# Side-chain swaps in a minibinder against a PPOX class oxidoreductase

The target was a PPOX class F420-dependent oxidoreductase from Caldilineae.

Target sequence: MRENSEERDAMEDQVLKFLEADRHAILATKGRSGAPQLTPVWYVYEDGVLYVSAQTRTVKVKNLRRDPTVTVCIDGGRGDARYVALYGKAELIEPGERQRDLRWRIVRHYYADEAEAAHYYETVKDTVGVIVTLRPERIVSMGFGQS

Starting binder sequence: SAEYERQRAQIFANFEAEKAQLLANYQNRVANAKARGGEDMELMLFIAPISYMLKQMALHKDLGRQLGELDAEFS

Folding the sequences together gives this model.
């Protein structure tokens, strides 16, 4: 048991490091037709919670208000076949100070240059936003622990 | 120059190798999803093509950047 626990902890550490990078991610929500509605998103993963910035008038947000079932698939880079899929129920942080703070942190995560991040932020800061939060109920990882 | 032509050929060879790797990774992802089955793997069949397309777009953008840098270096 202890040996398996140590191996599981090492794998979890690799997955955590993977999730902390500014990777490509696809958010899947339940569409009315039964097919998933898929959009590329930016995210920050912090303290066991995934945060995605969205606008209130998008299909993904309308879907989540109807059915909070959500999946986020986070991919490795171009030559990296690893991925992590996070499953669970979304909660929304409605417009306000905390929502705006998280939006800024997400933008800064994907722009190394603060001036570029600020320029992008000016294009979206006046939109009515929400933060999609996901504390994963289940995590599937593929390609970790391989040489 | 001969050095320019050699470096340019290497950039394209690397691009073709990476392109082949992207396709292989995509095909393996689809095959693994089909073999495992279940609702989670069925969702992956919808996700995988989009992930592949985004990685291809990034690959083409990087090729353009590399060729531009090479042209500037030898201009």
């Amino acid at each position: 048991m202890r040996e398996n626990s140590e191996e599981r902890d090492a794998m979890e550490d690799q997955v955590l490091k993977f999730l902390e990078a500014d990777r490509h991610a696809i958010l899947a929500t339940k569409g009315r037709s039964g097919a998933p509605q898929l959009t590329p998103v930016w995210y920050v993963y912090e303290d066991g919670v995934l945060y995605v910035s969205a606008q209130t008038r998008t299909v993904k947000v309308k879907n989540l208000r109807r059915d909070p079932t959500v999946t986020v698939c986070i991919d490795g880079g171009r030559g990296d076949a690893r991925y992590v899929a996070l499953y669970g129920k979304a909660e929304l942080i409605e417009p306000g100070e905390r929502q705006r703070d998280l939006r800024w942190r997400i933008v800064r995560h994907y722009y190394a240059d603060e001036a570029e991040a600020a320029h992008y932020y000016e294009t979206v800061k006046d939109t009515v936003g929400v933060i999609v939060t996901l504390r994963p109920e289940r995590i599937v990882s593929m390609g970790f622990g391989q040489s | 120059s001969a050095e320019y032509e050699r470096q340019r050929a290497q950039i394209f060879a690397n691009f073709e190798a990476e392109k082949a790797q992207l396709l292989a990774n995509y095909q393996n992802r689809v095959a693994n999803a089909k073999a495992r089955g279940g609702e989670d793997m069925e969702l992956m069949l919808f996700i995988a093509p989009i992930s592949y397309m985004l990685k291809q777009m990034a690959l083409h953008k990087d090729l353009g950047r590399q060729l531009g840098e090479l042209d500037a270096e030898f201009s």

All structures and binding outcomes described here were computational predictions, and none was measured.

## 1. L22F

The first swap, L22F, altered a leucine in binder helix 1 that lay against target loop residue R78. Predicted affinity was far lower than for the starting binder, which remained the parent sequence. The variant could not be placed reliably on the target; the rigid ring may have been too bulky beside the loop.

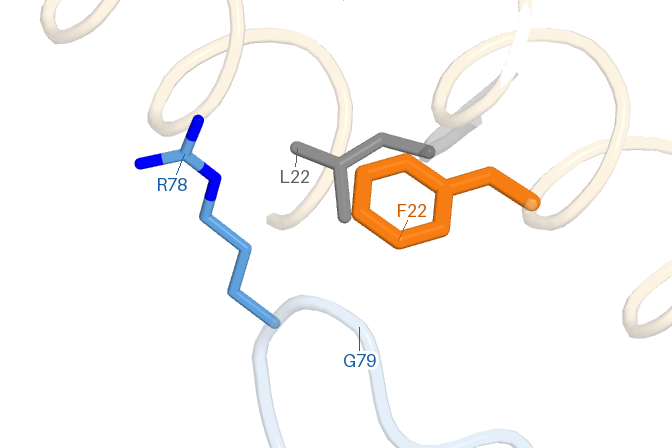
L22F beside target R78 and G79, with the old side chain in gray, the new one in orange and target residues in blue. Each close-up shows one of several predicted models, with close polar atoms joined by dashes; the text counts only contacts that most of the models share.

## 2. N25D

N25D replaced a helix 1 asparagine that touched target A81. The swap was predicted to destabilize the complex greatly and was dropped. No dependable binding mode emerged, but the new negative charge might have been repelled by target D80 in the same loop.

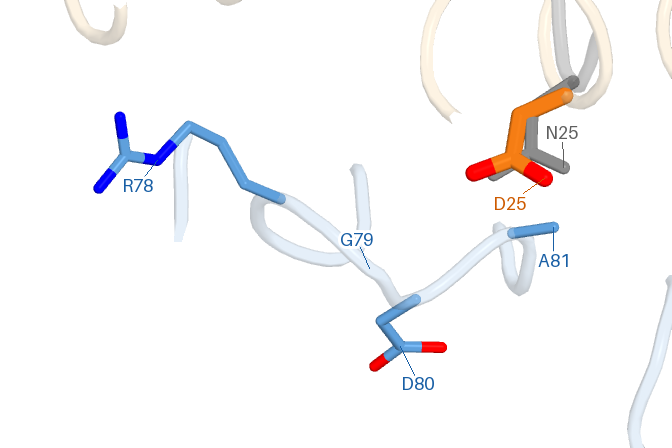
N25D with target loop residues R78 to A81.

## 3. D62Q

In binder helix 2, D62Q changed an aspartate that rested against target R78 and formed a salt bridge with it. The predicted effect was strongly negative, so D62 stayed. Although the new contacts were uncertain, neutral glutamine cannot form a salt bridge, suggesting that the charge mattered.

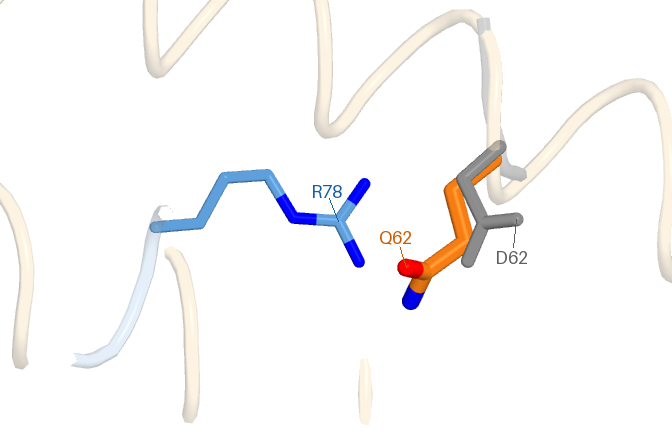
D62Q superimposed on the parent complex beside target R78.

## 4. D40W

Binder D40, near the start of helix 2, contacted Y87 and paired with the charge of R138, both in target strands. Its replacement in D40W was computed to be highly unfavorable and was discarded. The modelled arrangement was unreliable; the missing charge, the large indole ring or both could have been responsible.

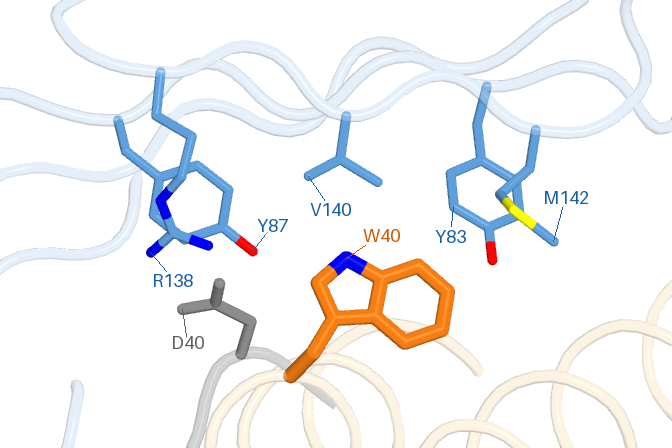
D40W with target Y83, Y87, R138, V140 and M142.

## 5. L54V

L54V shortened a helix 2 side chain that met target P40. Predicted affinity was much lower, and leucine was retained. The binder had no well-defined position, perhaps because valine reaches less far and suits a helix less well.

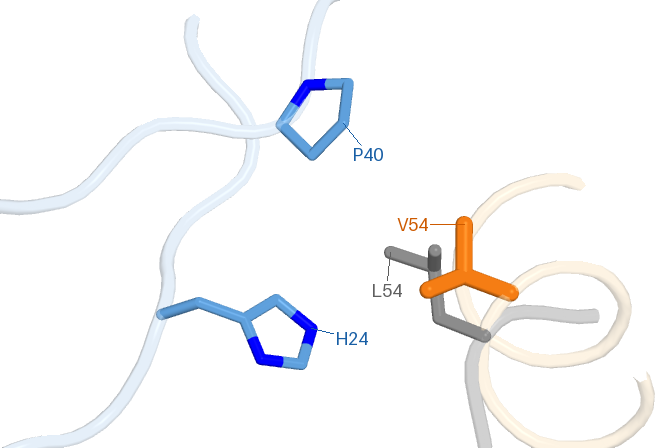
L54V near target H24 and P40.

## 6. R29A

From helix 1, binder R29 formed a salt bridge with target D75 and leaned on target Y83. Truncating it in R29A was predicted to destabilize the complex severely, leaving the parent sequence unchanged. No trustworthy interface was obtained, but alanine presumably supplied neither interaction.

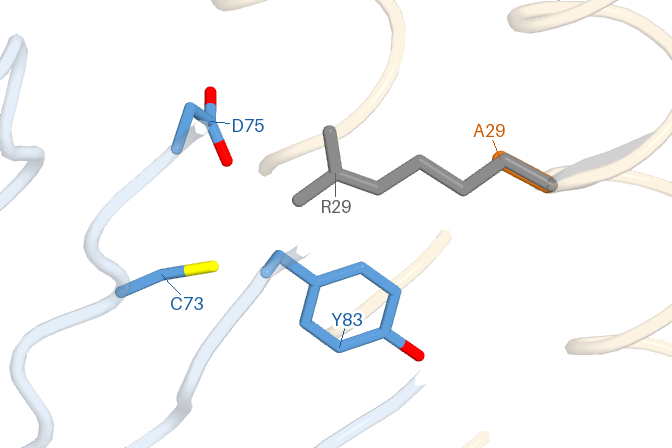
R29A overlaid on the parent complex with target C73, D75 and Y83.

## 7. M41T and L54S

This variant combined two helix 2 swaps: M41T, at a position without consistent target contact, and L54S, at the leucine touching target P40. Together they were computed to be very unfavorable, and neither was kept. The binding geometry was unresolved. Loss of the leucine seemed the likelier cause, though this variant alone could not separate the two.

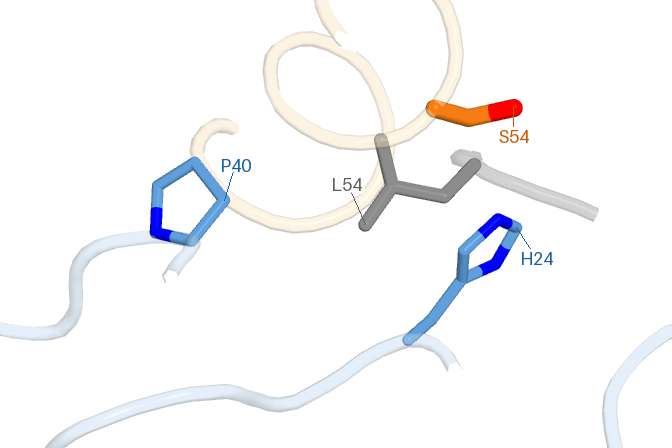
The L54S swap of the pair, near target H24 and P40.

## 8. L54S

L54S was then made alone, again replacing the binder's contact with target P40. Its predicted effect was strongly negative, and it was rejected. The model again gave no reliable placement. Serine was thus sufficient for a large loss without M41T, probably because a small polar group could not cover the nonpolar proline ring.

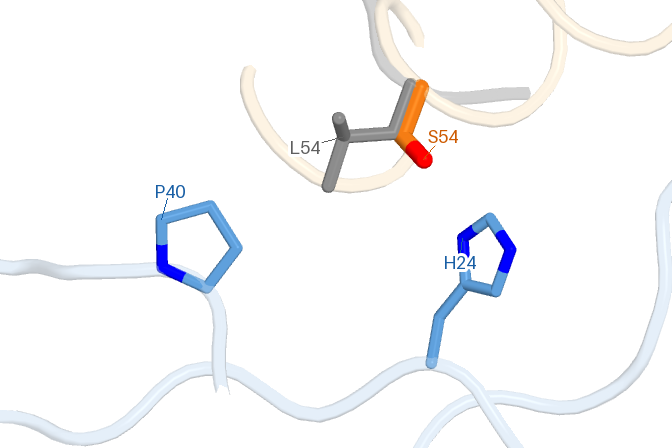
L54S alone, superimposed on the parent complex near target H24 and P40.

## 9. F46E and A58D

Two acids entered helix 2: F46E, where phenylalanine lay against target P36, and A58D, where alanine touched target R78 and hydrogen-bonded to it through the backbone. Predicted affinity was far lower, and the pair was set aside. Without a credible structure or a separate test, neither swap could yet be blamed.

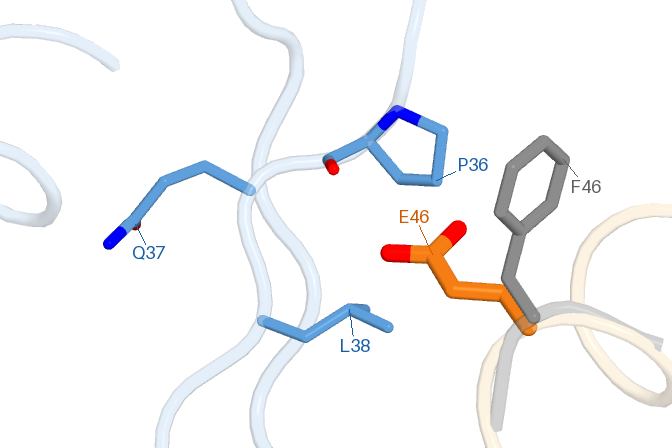
F46E overlaid on the parent complex with target P36, Q37 and L38.

## 10. A58D

A58D alone replaced the binder alanine beside target R78, leaving F46 intact. It was predicted to stabilize the complex greatly, and the variant became the parent sequence.

D58 lay against target H24 and R78 and formed a hydrogen bond to H24, although the backbone bond to R78 was gone. Elsewhere, binder I47, L54 and K55 gained contacts with target I26, H24 and G77, respectively. The carboxylate probably suited a site between a hydrogen-bonding histidine and a positive arginine. The result also implicated F46E in the preceding loss, plausibly because it put a charge against nonpolar P36.

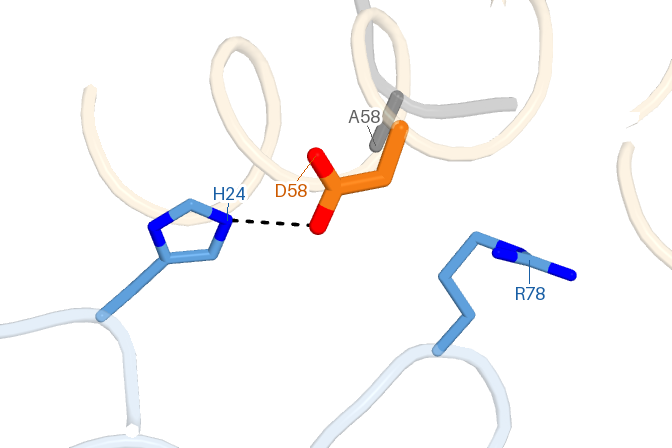
A58D with target H24 and R78.

## 11. L22I and I50L

L22I changed a helix 1 leucine that no longer touched the target consistently in the new parent sequence, while I50L changed a helix 2 isoleucine resting on target strand residues I26 and L38. The predicted effect was positive, and both swaps were carried forward.

I22 reached target R78, and L50 kept I26 but not L38. Binder L54 gained target I26, while the three additional contacts of I47, L54 and K55 seen with A58D disappeared. Altered branching may have improved the fit without changing hydrophobic volume, but neither swap could be credited individually.

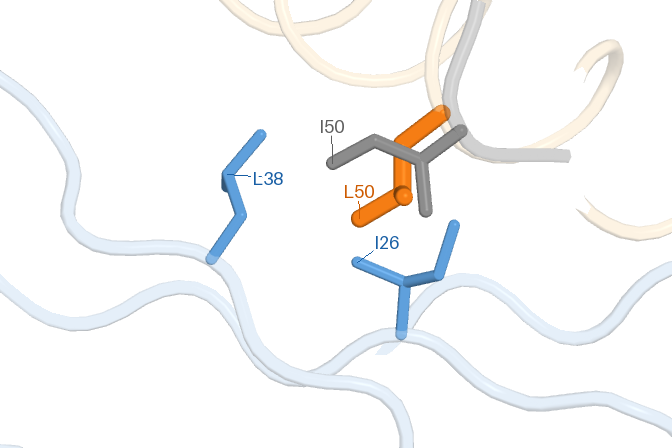
I50L beside target I26 and L38.

## 12. D40M and S51I

D40M replaced the binder aspartate that touched target Y87 and formed a salt bridge with R138; S51I replaced a helix 2 serine hydrogen-bonded to target D75. The combination was computed to be strongly unfavorable and was not retained.

M40 contacted target Y87 and V140, and I51 contacted target I26 and D75. Binder L54 lost target I26 and P40, although other contacts appeared, including a salt bridge from binder K55 to target D75. The added packing apparently could not offset losing two polar interactions and the L54 contacts, but each swap's share was unknown.

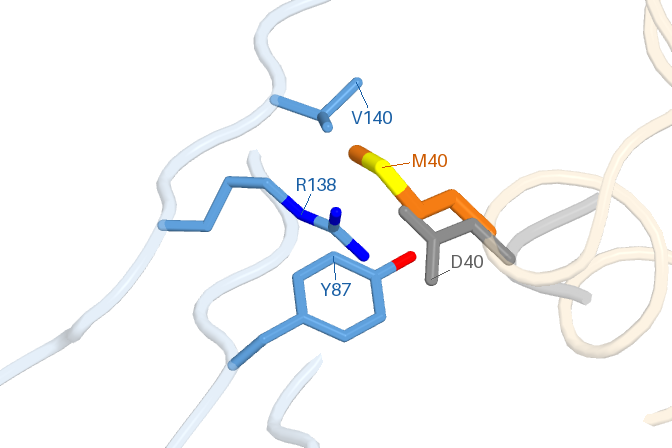
D40M with target Y87, R138 and V140.

## 13. L54F

L54F enlarged the binder leucine now lying against target I26 and P40. Predicted affinity was lower, so the parent sequence stood. Phenylalanine touched the same two residues, so the contacts did not explain the decline. Taken with valine and serine, it suggested that this site preferred leucine's size and shape.

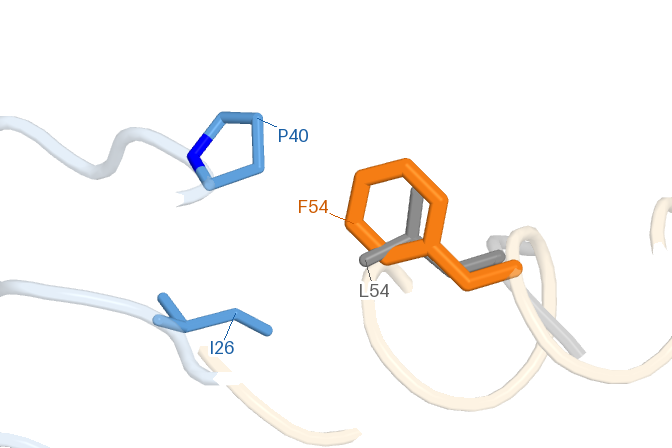
L54F against target I26 and P40.

## 14. L50S and L54R

L50S and L54R replaced two leucines one helical turn apart, both touching target I26 and the latter also P40. The pair was predicted to destabilize the complex sharply, and both leucines were kept. No convincing bound arrangement was found. A hydroxyl and a charged group were probably poor partners for this nonpolar patch, though their effects were not separated.

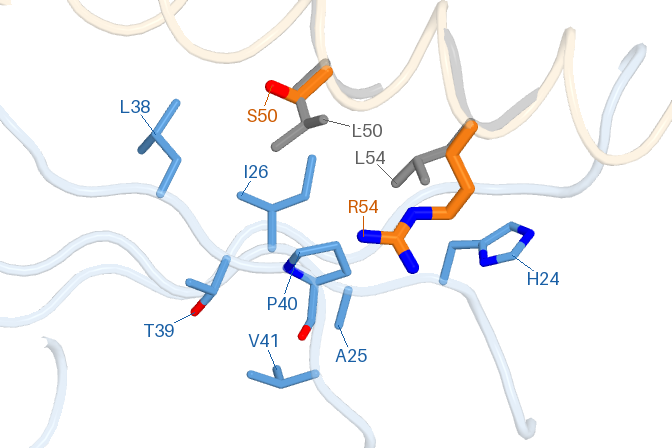
L50S and L54R superimposed on the parent complex, with target residues including H24, I26, L38 and P40.

## 15. L59Q

L59Q put an amide in place of a helix 2 leucine adjoining target R78. Predicted affinity was essentially unchanged, and the swap was not adopted. Q59 still touched R78, while binder E18 and L54 gained packing against target R78 and H24, respectively. Glutamine's methylene groups may have substituted adequately for leucine beside this polar loop.

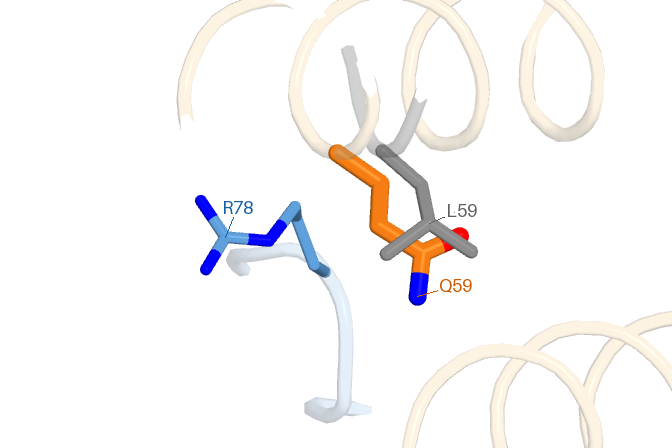
L59Q beside target R78.

## 16. F46L

F46L exchanged the binder's aromatic ring at target P36 for a smaller aliphatic group. The swap was computed to be favorable and joined the parent sequence. L46 preserved the P36 contact, and binder M44, I47 and L54 gained target A85, I26 and H24, respectively. A smaller but still nonpolar residue may have let helix 2 settle more closely onto the target.

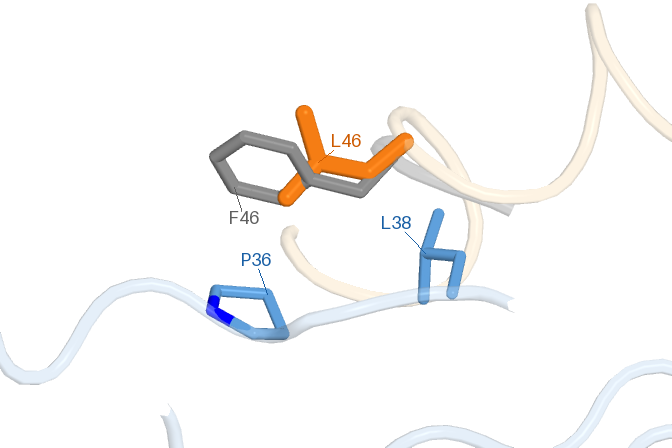
F46L with target P36 and L38.

## The resulting design and the target's preferences

The best design overall was variant 16, which carried L22I, F46L, I50L and A58D. Its predicted affinity was far higher than that of the starting binder, and its interface was modelled with confidence.

Final binder sequence: SAEYERQRAQIFANFEAEKAQILANYQNRVANAKARGGEDMELMLLIAPLSYMLKQMDLHKDLGRQLGELDAEFS

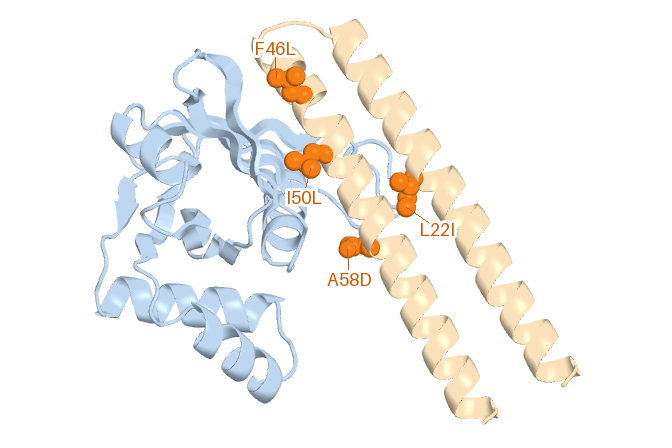
The final complex, with the target in pale blue, the binder in pale orange and side chains differing from the start as orange spheres.

The predictions favored a face of medium-sized aliphatic residues on helix 2. Binder L43, L46, I47, L50 and L54 covered the target surface around I26, A28, P36, L38 and P40, with binder M44 on target Y83 and A85, although positions 43, 44 and 47 were never varied. Leucine was preferred to valine, serine and phenylalanine at position 54, and to phenylalanine at 46. L50 and I22 were supported only as a pair.

Around this face, the predictions favored matched polar partners: binder D58 at target H24 and R78, binder D62 at target R78, and binder R29 at target D75 and Y83. They also supported keeping binder D40 opposite target R138 and binder S51 opposite target D75, though S51 was changed only in a double swap. Position 59 accepted either leucine or glutamine.

The computed results argued against aromatic bulk at binder positions 22, 40 and 54, acids at 25 and 46, polar groups on the nonpolar face, and removal of the charges at 29, 40 and 62.